# Side-chain substitutions in a minibinder against ClpS

ClpS is a bacterial adapter protein that delivers substrates to the ATP-dependent Clp protease.

Target sequence: MPTSLSPVRASTTTAPSPAGRVGQQLYPNYKVIVLNDDFNTFEHVANCLVQYIPHMTPDRAWQLTNQVHFEGQAIVWVGPQEPAELYHQQLLRAGLTMAPLEPS

The site on ClpS was a mostly helical surface, met by helices 1 and 3 of an 80-residue minibinder.

Starting binder sequence: SKEVRKEFVKLMKKQAKEFEKELKEMLKEGGLDEELEKDIEEALKVIKKVEENEEDTEEIFNYFYDVMKKMHKIKKKLKQ

Structure prediction before any mutation:
Amino acid sequence: MPTSLSPVRASTTTAPSPAGRVGQQLYPNYKVIVLNDDFNTFEHVANCLVQYIPHMTPDRAWQLTNQVHFEGQAIVWVGPQEPAELYHQQLLRAGLTMAPLEPS
Amino acid sequence: SKEVRKEFVKLMKKQAKEFEKELKEMLKEGGLDEELEKDIEEALKVIKKVEENEEDTEEIFNYFYDVMKKMHKIKKKLKQ
Repeated sequence: MPTSLSPVRASTTTAPSPAGRVGQQLYPNYKVIVLNDDFNTFEHVANCLVQYIPHMTPDRAWQLTNQVHFEGQAIVWVGPQEPAELYHQQLLRAGLTMAPLEPS
Repeated sequence: SKEVRKEFVKLMKKQAKEFEKELKEMLKEGGLDEELEKDIEEALKVIKKVEENEEDTEEIFNYFYDVMKKMHKIKKKLKQ
């Protein structure tokens, strides 16, 4: 088992982690990352997170939106490739600025 | 949705109050150059508009966006 027994989370309210995950690492995890931009409103970014990211609360979406603004980016979801591609595409289609989706 | 929008308004007001506390503490500690003090006082004026706005209209979101831009500028100057 290489390094990825569990994803490590930031210290505050974190994205829901896929439960455990096995040895699991037959398939790499992907990070869905939103980047800062100068044209989306905070409300729009936060609404998109609530709408498209599973188990996303308004409070956490607002915290992530602030992180995007102040730190330039935020990880909004981590998990298997197929869901990550779906969420990435949905957020991109909603007009958010997204980092390329890559295995982590 | 209107319920989620109301939650965002509540969060904006909470955050504005936290910014207000932070900026007032910075003014109390002193040692800030004149330009930074002016930036802080301007931010506090807009923060007050967020705190006092009782409507969930576009106006409070515009004030808050201005607060975020001003806070970003202030925090960037502090890193320098």

Binder helix 1 ran past target Pro58, Trp62 and Asn66, while helix 3 covered target Phe42, His69 and Phe70. Each trial altered the best design so far. The structures and binding effects described here may be plausible, but all were computed and none measured.

## Around target Trp62 and Phe70

Trial 1 put alanine in place of binder Met12, which rested against target Trp62. Predicted affinity rose sharply, and the substitution was carried forward. Ala12 still touched Trp62, suggesting that a methyl group was enough here and that the long methionine had crowded the ring.

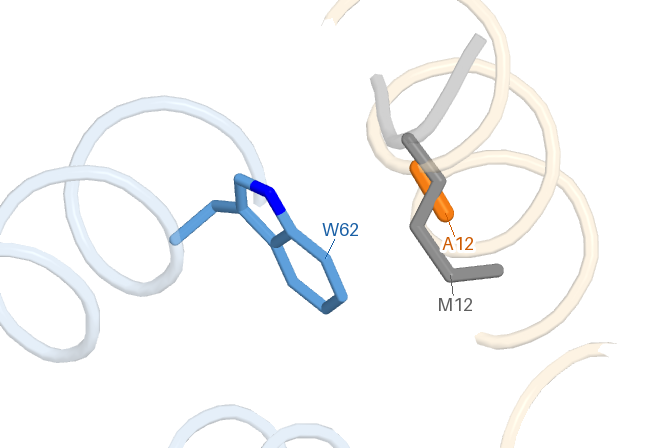
Alanine (orange) in place of binder Met12 (gray), beside target Trp62 (blue). The close-ups each come from a single predicted structure, whose polar contacts are dashed; the discussion ignores those that don't recur across predictions.

Trial 2 combined leucine in place of binder Phe19, which touched target Phe70, with glutamine in place of Met68, which lay against target Phe42, His69 and Phe70. The pair came out behind in the prediction and was dropped. Gln68 kept those neighbors and added a hydrogen bond to target Asn66, but Leu19 made no lasting contact. Lost nonpolar packing may have outweighed the new bond.

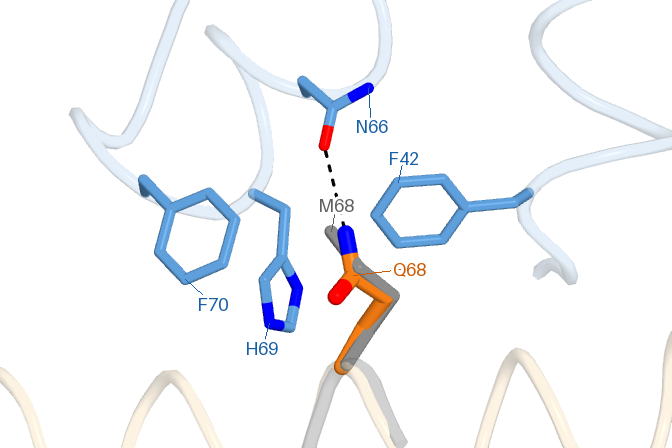
Glutamine in place of binder Met68, with target Phe42, Asn66, His69 and Phe70.

In trial 3, glutamate took the place of binder Gln15, a hydrogen-bond partner of target Trp62 and Asn66. This was predicted to be strongly deleterious, so glutamine stayed. Glu15 still bonded to both partners and also leaned on Trp62, so the contacts did not explain the result. One possibility is the cost of partly burying a charge.

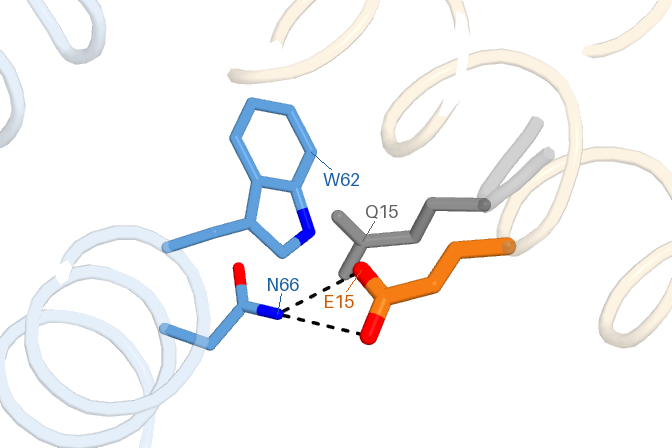
Glutamate in place of binder Gln15, with target Trp62 and Asn66.

Trial 4 put tyrosine in place of binder Leu11, another neighbor of target Trp62. Predicted affinity fell steeply, and leucine was retained. The variant could not be placed reliably on ClpS, perhaps because the larger, rigid ring did not fit.

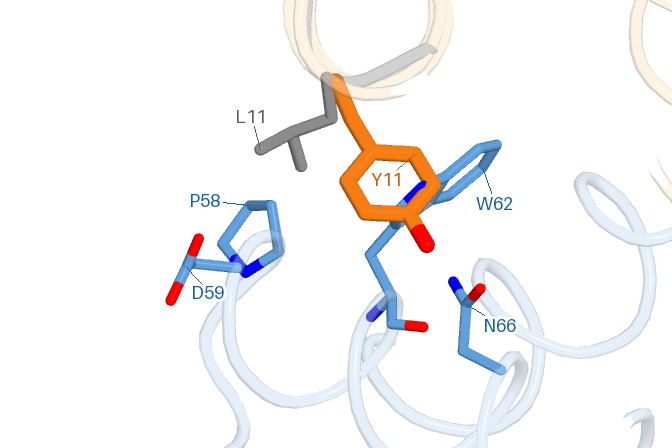
Tyrosine in place of binder Leu11, overlaid on the earlier pose, with target Pro58, Asp59, Trp62 and Asn66.

## The two helices near target Phe42 and Trp62

Trial 5 introduced threonine in place of binder Phe64, which spanned target Phe42 and Trp62, and serine in place of Met68, which touched target Phe42, His69 and Phe70. The combination was expected to reduce affinity and was set aside. Thr64 no longer reached Phe42, nor Ser68 Phe70; the short polar side chains probably covered these rings less well.

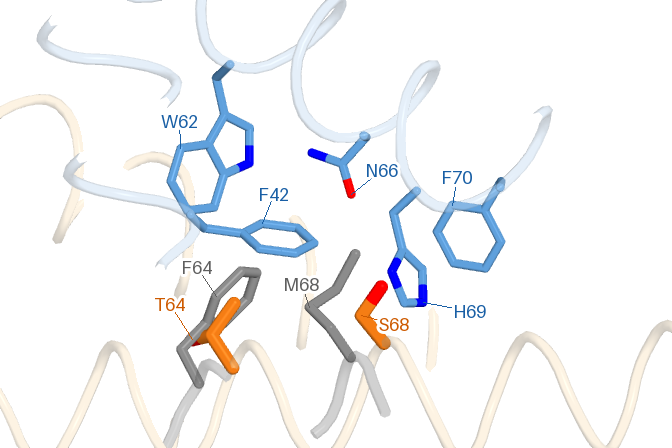
Serine in place of binder Met68 and threonine in place of Phe64, with target Phe42, Trp62, Asn66, His69 and Phe70.

Trial 6 tested isoleucine in place of binder Ala12, next to target Trp62. It came out far behind in the prediction, and alanine remained. Ile12 still touched Trp62, but although contacts appeared elsewhere, binder Phe8 lost target Asn47, binder Gln15 lost its bond to target Asn66, and binder Phe64 lost target Phe42. The branched side chain may have shifted the whole interface.

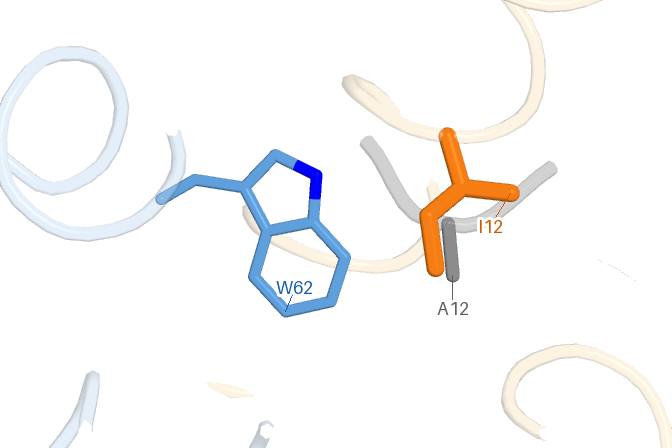
Isoleucine in place of binder Ala12, beside target Trp62.

Trial 7 paired asparagine in place of binder Glu29, which had no regular partner on ClpS, with histidine in place of Met68, the neighbor of target Phe42, His69 and Phe70. Together they were predicted to be very harmful and were discarded. Asn29 stayed out of the interface, while His68 kept those neighbors and hydrogen-bonded to target Asn66. A polar ring may suit this patch less than flexible methionine, although an effect of Asn29 on its helix could not be excluded.

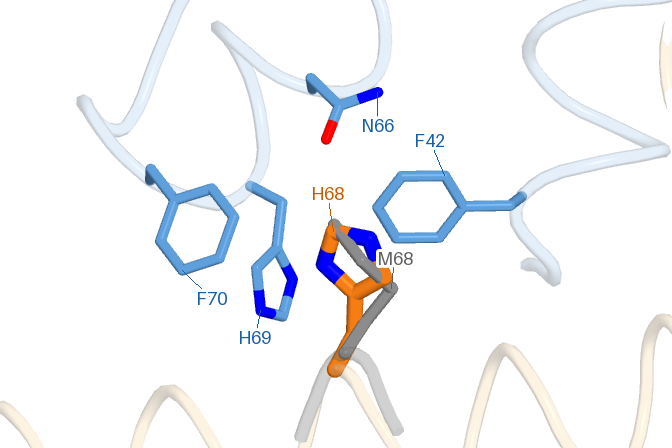
Histidine in place of binder Met68, with target Phe42, Asn66, His69 and Phe70.

Trial 8 put lysine in place of binder Ala12 and glutamine in place of Phe19, which touched target Trp62 and Phe70, respectively. Predicted affinity fell greatly, and neither was kept. No dependable model of the complex emerged. Crowding at Trp62 and lost aromatic packing at Phe70 could both have contributed.

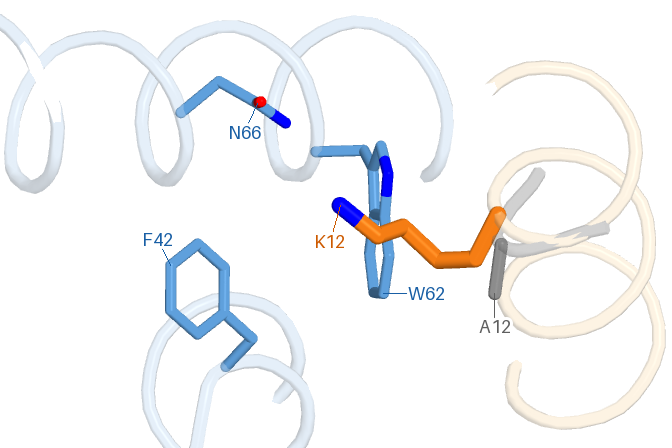
Lysine in place of binder Ala12, overlaid on the earlier pose, with target Phe42, Trp62 and Asn66.

In trial 9, tyrosine took the place of both binder Phe8 and Phe64. The former sat among target Ala46, Asn47, Pro58 and Trp62, the latter against Phe42 and Trp62. The variant was predicted to be highly deleterious and was abandoned. Its placement was uncertain, suggesting that at least one site could not accommodate an added hydroxyl.

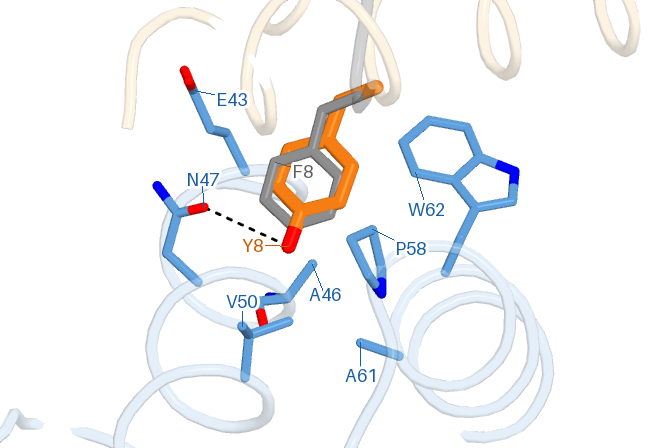
Tyrosine in place of binder Phe8, among target residues including Ala46, Asn47, Pro58 and Trp62.

Trial 10 combined glutamine in place of binder Glu7, which touched target Pro58, with tyrosine in place of Phe64, beside target Phe42 and Trp62. Predicted affinity fell, leaving the best design so far unchanged. Both new residues kept those contacts, but Tyr64 bonded to target Asn66 while binder Gln15 lost its bonds to Trp62 and Asn66. The hydroxyl may have displaced the glutamine. The milder outcome also hinted that Tyr8 had contributed to the previous result.

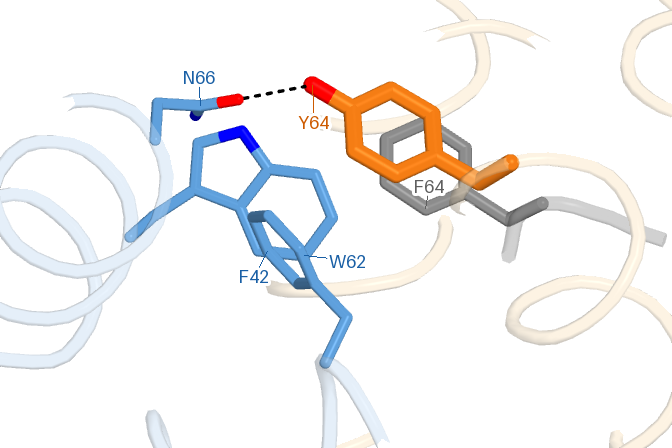
Tyrosine in place of binder Phe64, with target Phe42, Trp62 and Asn66.

## From the target's Asp38 loop to its helical face

Trial 11 put serine in place of binder Tyr65 and phenylalanine in place of Lys75. The tyrosine had touched target Phe42 and bonded to the backbone of target Asp38; the lysine had rested on target Phe70. The pair was predicted to be beneficial and joined the best design so far. Ser65 hydrogen-bonded to the backbone of Phe42, and Phe75 lay against Phe70. The new bond, the pairing of aromatic rings, or both could have been responsible.

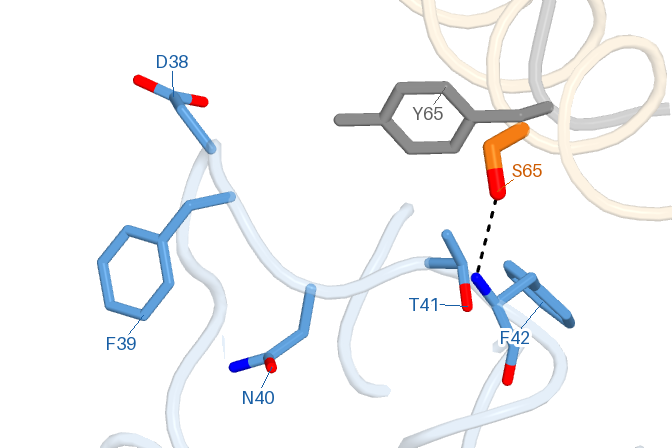
Serine in place of binder Tyr65, with target Asp38 through Phe42.

Trial 12 tested proline in place of binder Ala12, against target Trp62. It was expected to reduce affinity severely and was not retained. No trustworthy bound arrangement was found. Although small, proline lacks the backbone hydrogen-bond donor that a helix needs, and it probably distorted helix 1.

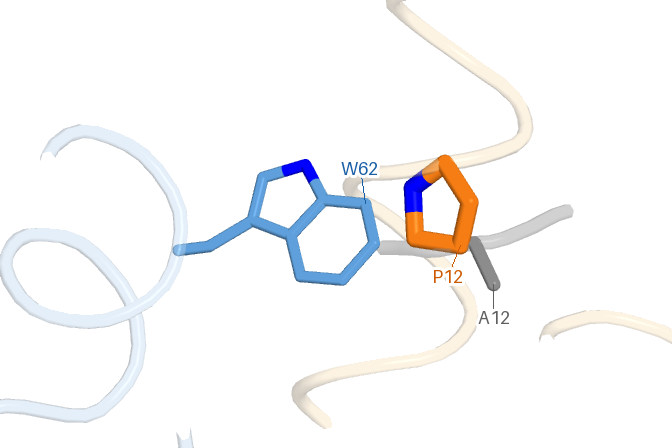
Proline in place of binder Ala12, beside target Trp62.

Trial 13 introduced alanine in place of binder Val4, which touched target Val50 and Pro58, and tyrosine in place of Ala12, beside target Trp62. This variant came out far behind in the prediction and was dropped. Its contacts could not be assigned reliably. Tyrosine was plausibly too bulky, and shortening valine may also have removed packing.

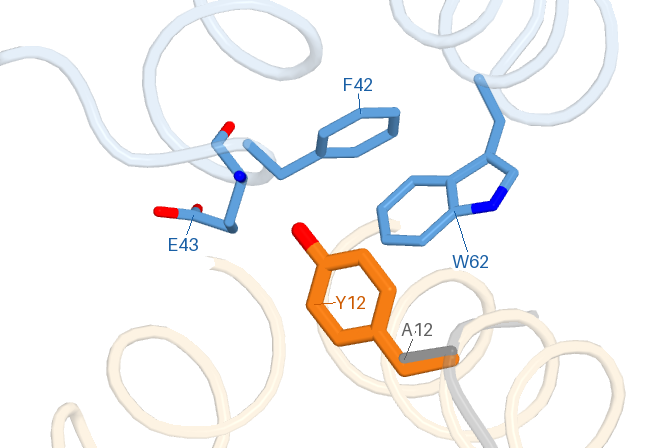
Tyrosine in place of binder Ala12, overlaid on the earlier pose, with target Phe42, Glu43 and Trp62.

Trial 14 put arginine in place of binder Ala12 and methionine in place of Phe64. Both old residues touched target Trp62, and the phenylalanine also met target Phe42. A large fall in predicted affinity followed, and neither was adopted. The binder's position was again unresolved. Crowding by arginine would fit earlier trials, but the missing ring could also have mattered.

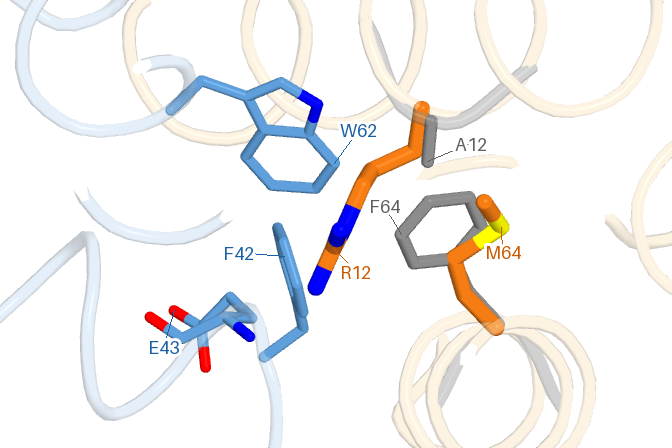
Arginine in place of binder Ala12 and methionine in place of Phe64, overlaid on the earlier pose, with target Phe42, Glu43 and Trp62.

## Along the target helix from Pro58 to Phe70

Trial 15 combined isoleucine in place of binder Glu7, beside target Pro58, with valine in place of His72, beside target His69 and Phe70. The pair was expected to enhance affinity and was carried forward. Both kept their neighbors, although binder Met68 lost a backbone hydrogen bond to target His69. Nonpolar side chains probably matched these rings better, but neither substitution was tested alone.

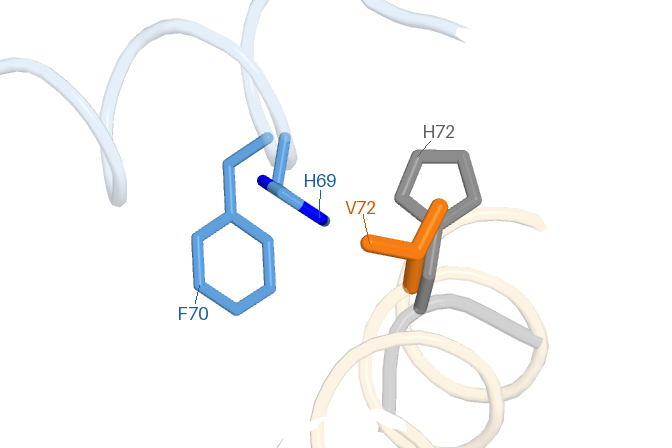
Valine in place of binder His72, with target His69 and Phe70.

Trial 16 put isoleucine in place of binder Ala12, still against target Trp62, in this updated design. It was again predicted to be very harmful, so alanine stayed. Ile12 kept that contact, but binder Val4 parted from target Val50 and binder Ser65 from target Thr41. These distant losses suggested that the extra bulk had nudged the binder aside.

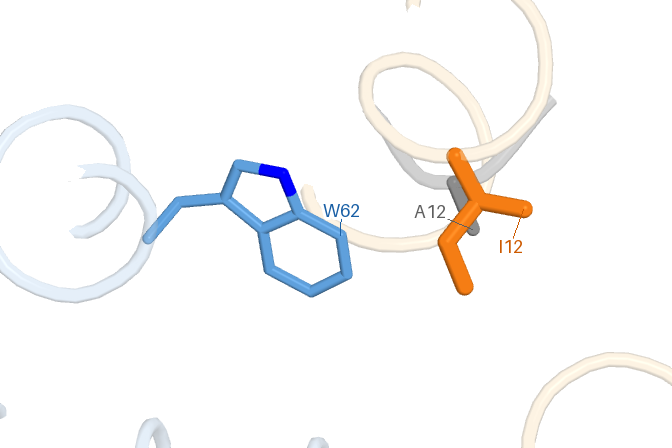
Isoleucine in place of binder Ala12, with target Trp62.

Trial 17 introduced leucine in place of binder Phe8, which contacted target Glu43, Ala46, Asn47, Pro58 and Trp62, and isoleucine in place of Leu11, beside target Trp62. Predicted affinity fell sharply, and both were discarded. Leu8 no longer reached Glu43 or Asn47, while Ile11 added contacts with target Pro58 and Asp59. Leucine may have underfilled the ring's space, though the two effects were not separated.

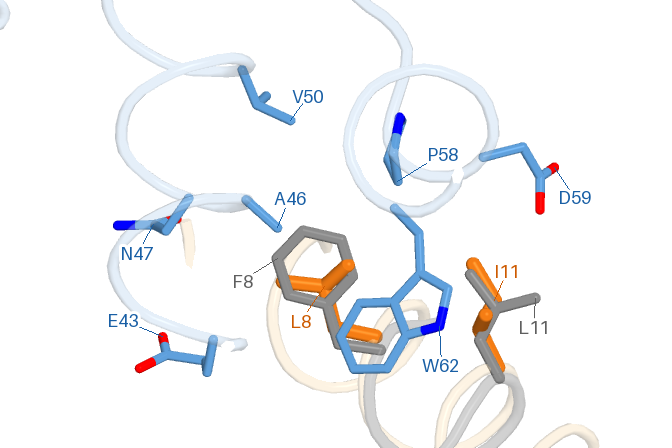
Leucine in place of binder Phe8 and isoleucine in place of Leu11, among target residues including Glu43, Asn47, Pro58, Asp59 and Trp62.

## The whole interface

The best design overall came from trial 15 and stood far ahead of the start in the prediction. It carried the new residues Ile7, Ala12, Ser65, Val72 and Phe75.

Final binder sequence: SKEVRKIFVKLAKKQAKEFEKELKEMLKEGGLDEELEKDIEEALKVIKKVEENEEDTEEIFNYFSDVMKKMVKIFKKLKQ

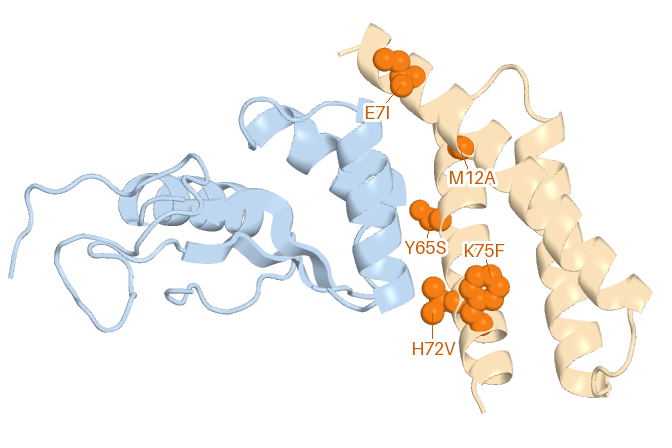
The final complex, with ClpS pale blue, the binder pale orange and side chains that differ from the start as orange spheres.

On binder helix 1, the predictions favored a close fit around target Trp62: phenylalanine at position 8, leucine at 11, neutral hydrogen-bonding glutamine at 15 and, most clearly, small, helix-compatible alanine at 12. On helix 3, they favored nonpolar Phe64 and Met68 over the target's aromatic rings. Paired substitutions also supported serine at binder position 65 near the target backbone, and nonpolar residues at 7, facing target Pro58, and at 19, 72 and 75, around target Phe70.

The predictions disfavored bulk or proline at binder position 12, tyrosine at 11 and negative charge at 15. With less certainty, since these changes came in pairs, they also disfavored replacing the phenylalanines at 8, 19 and 64 or making 68 polar, even where that added a hydrogen bond to target Asn66.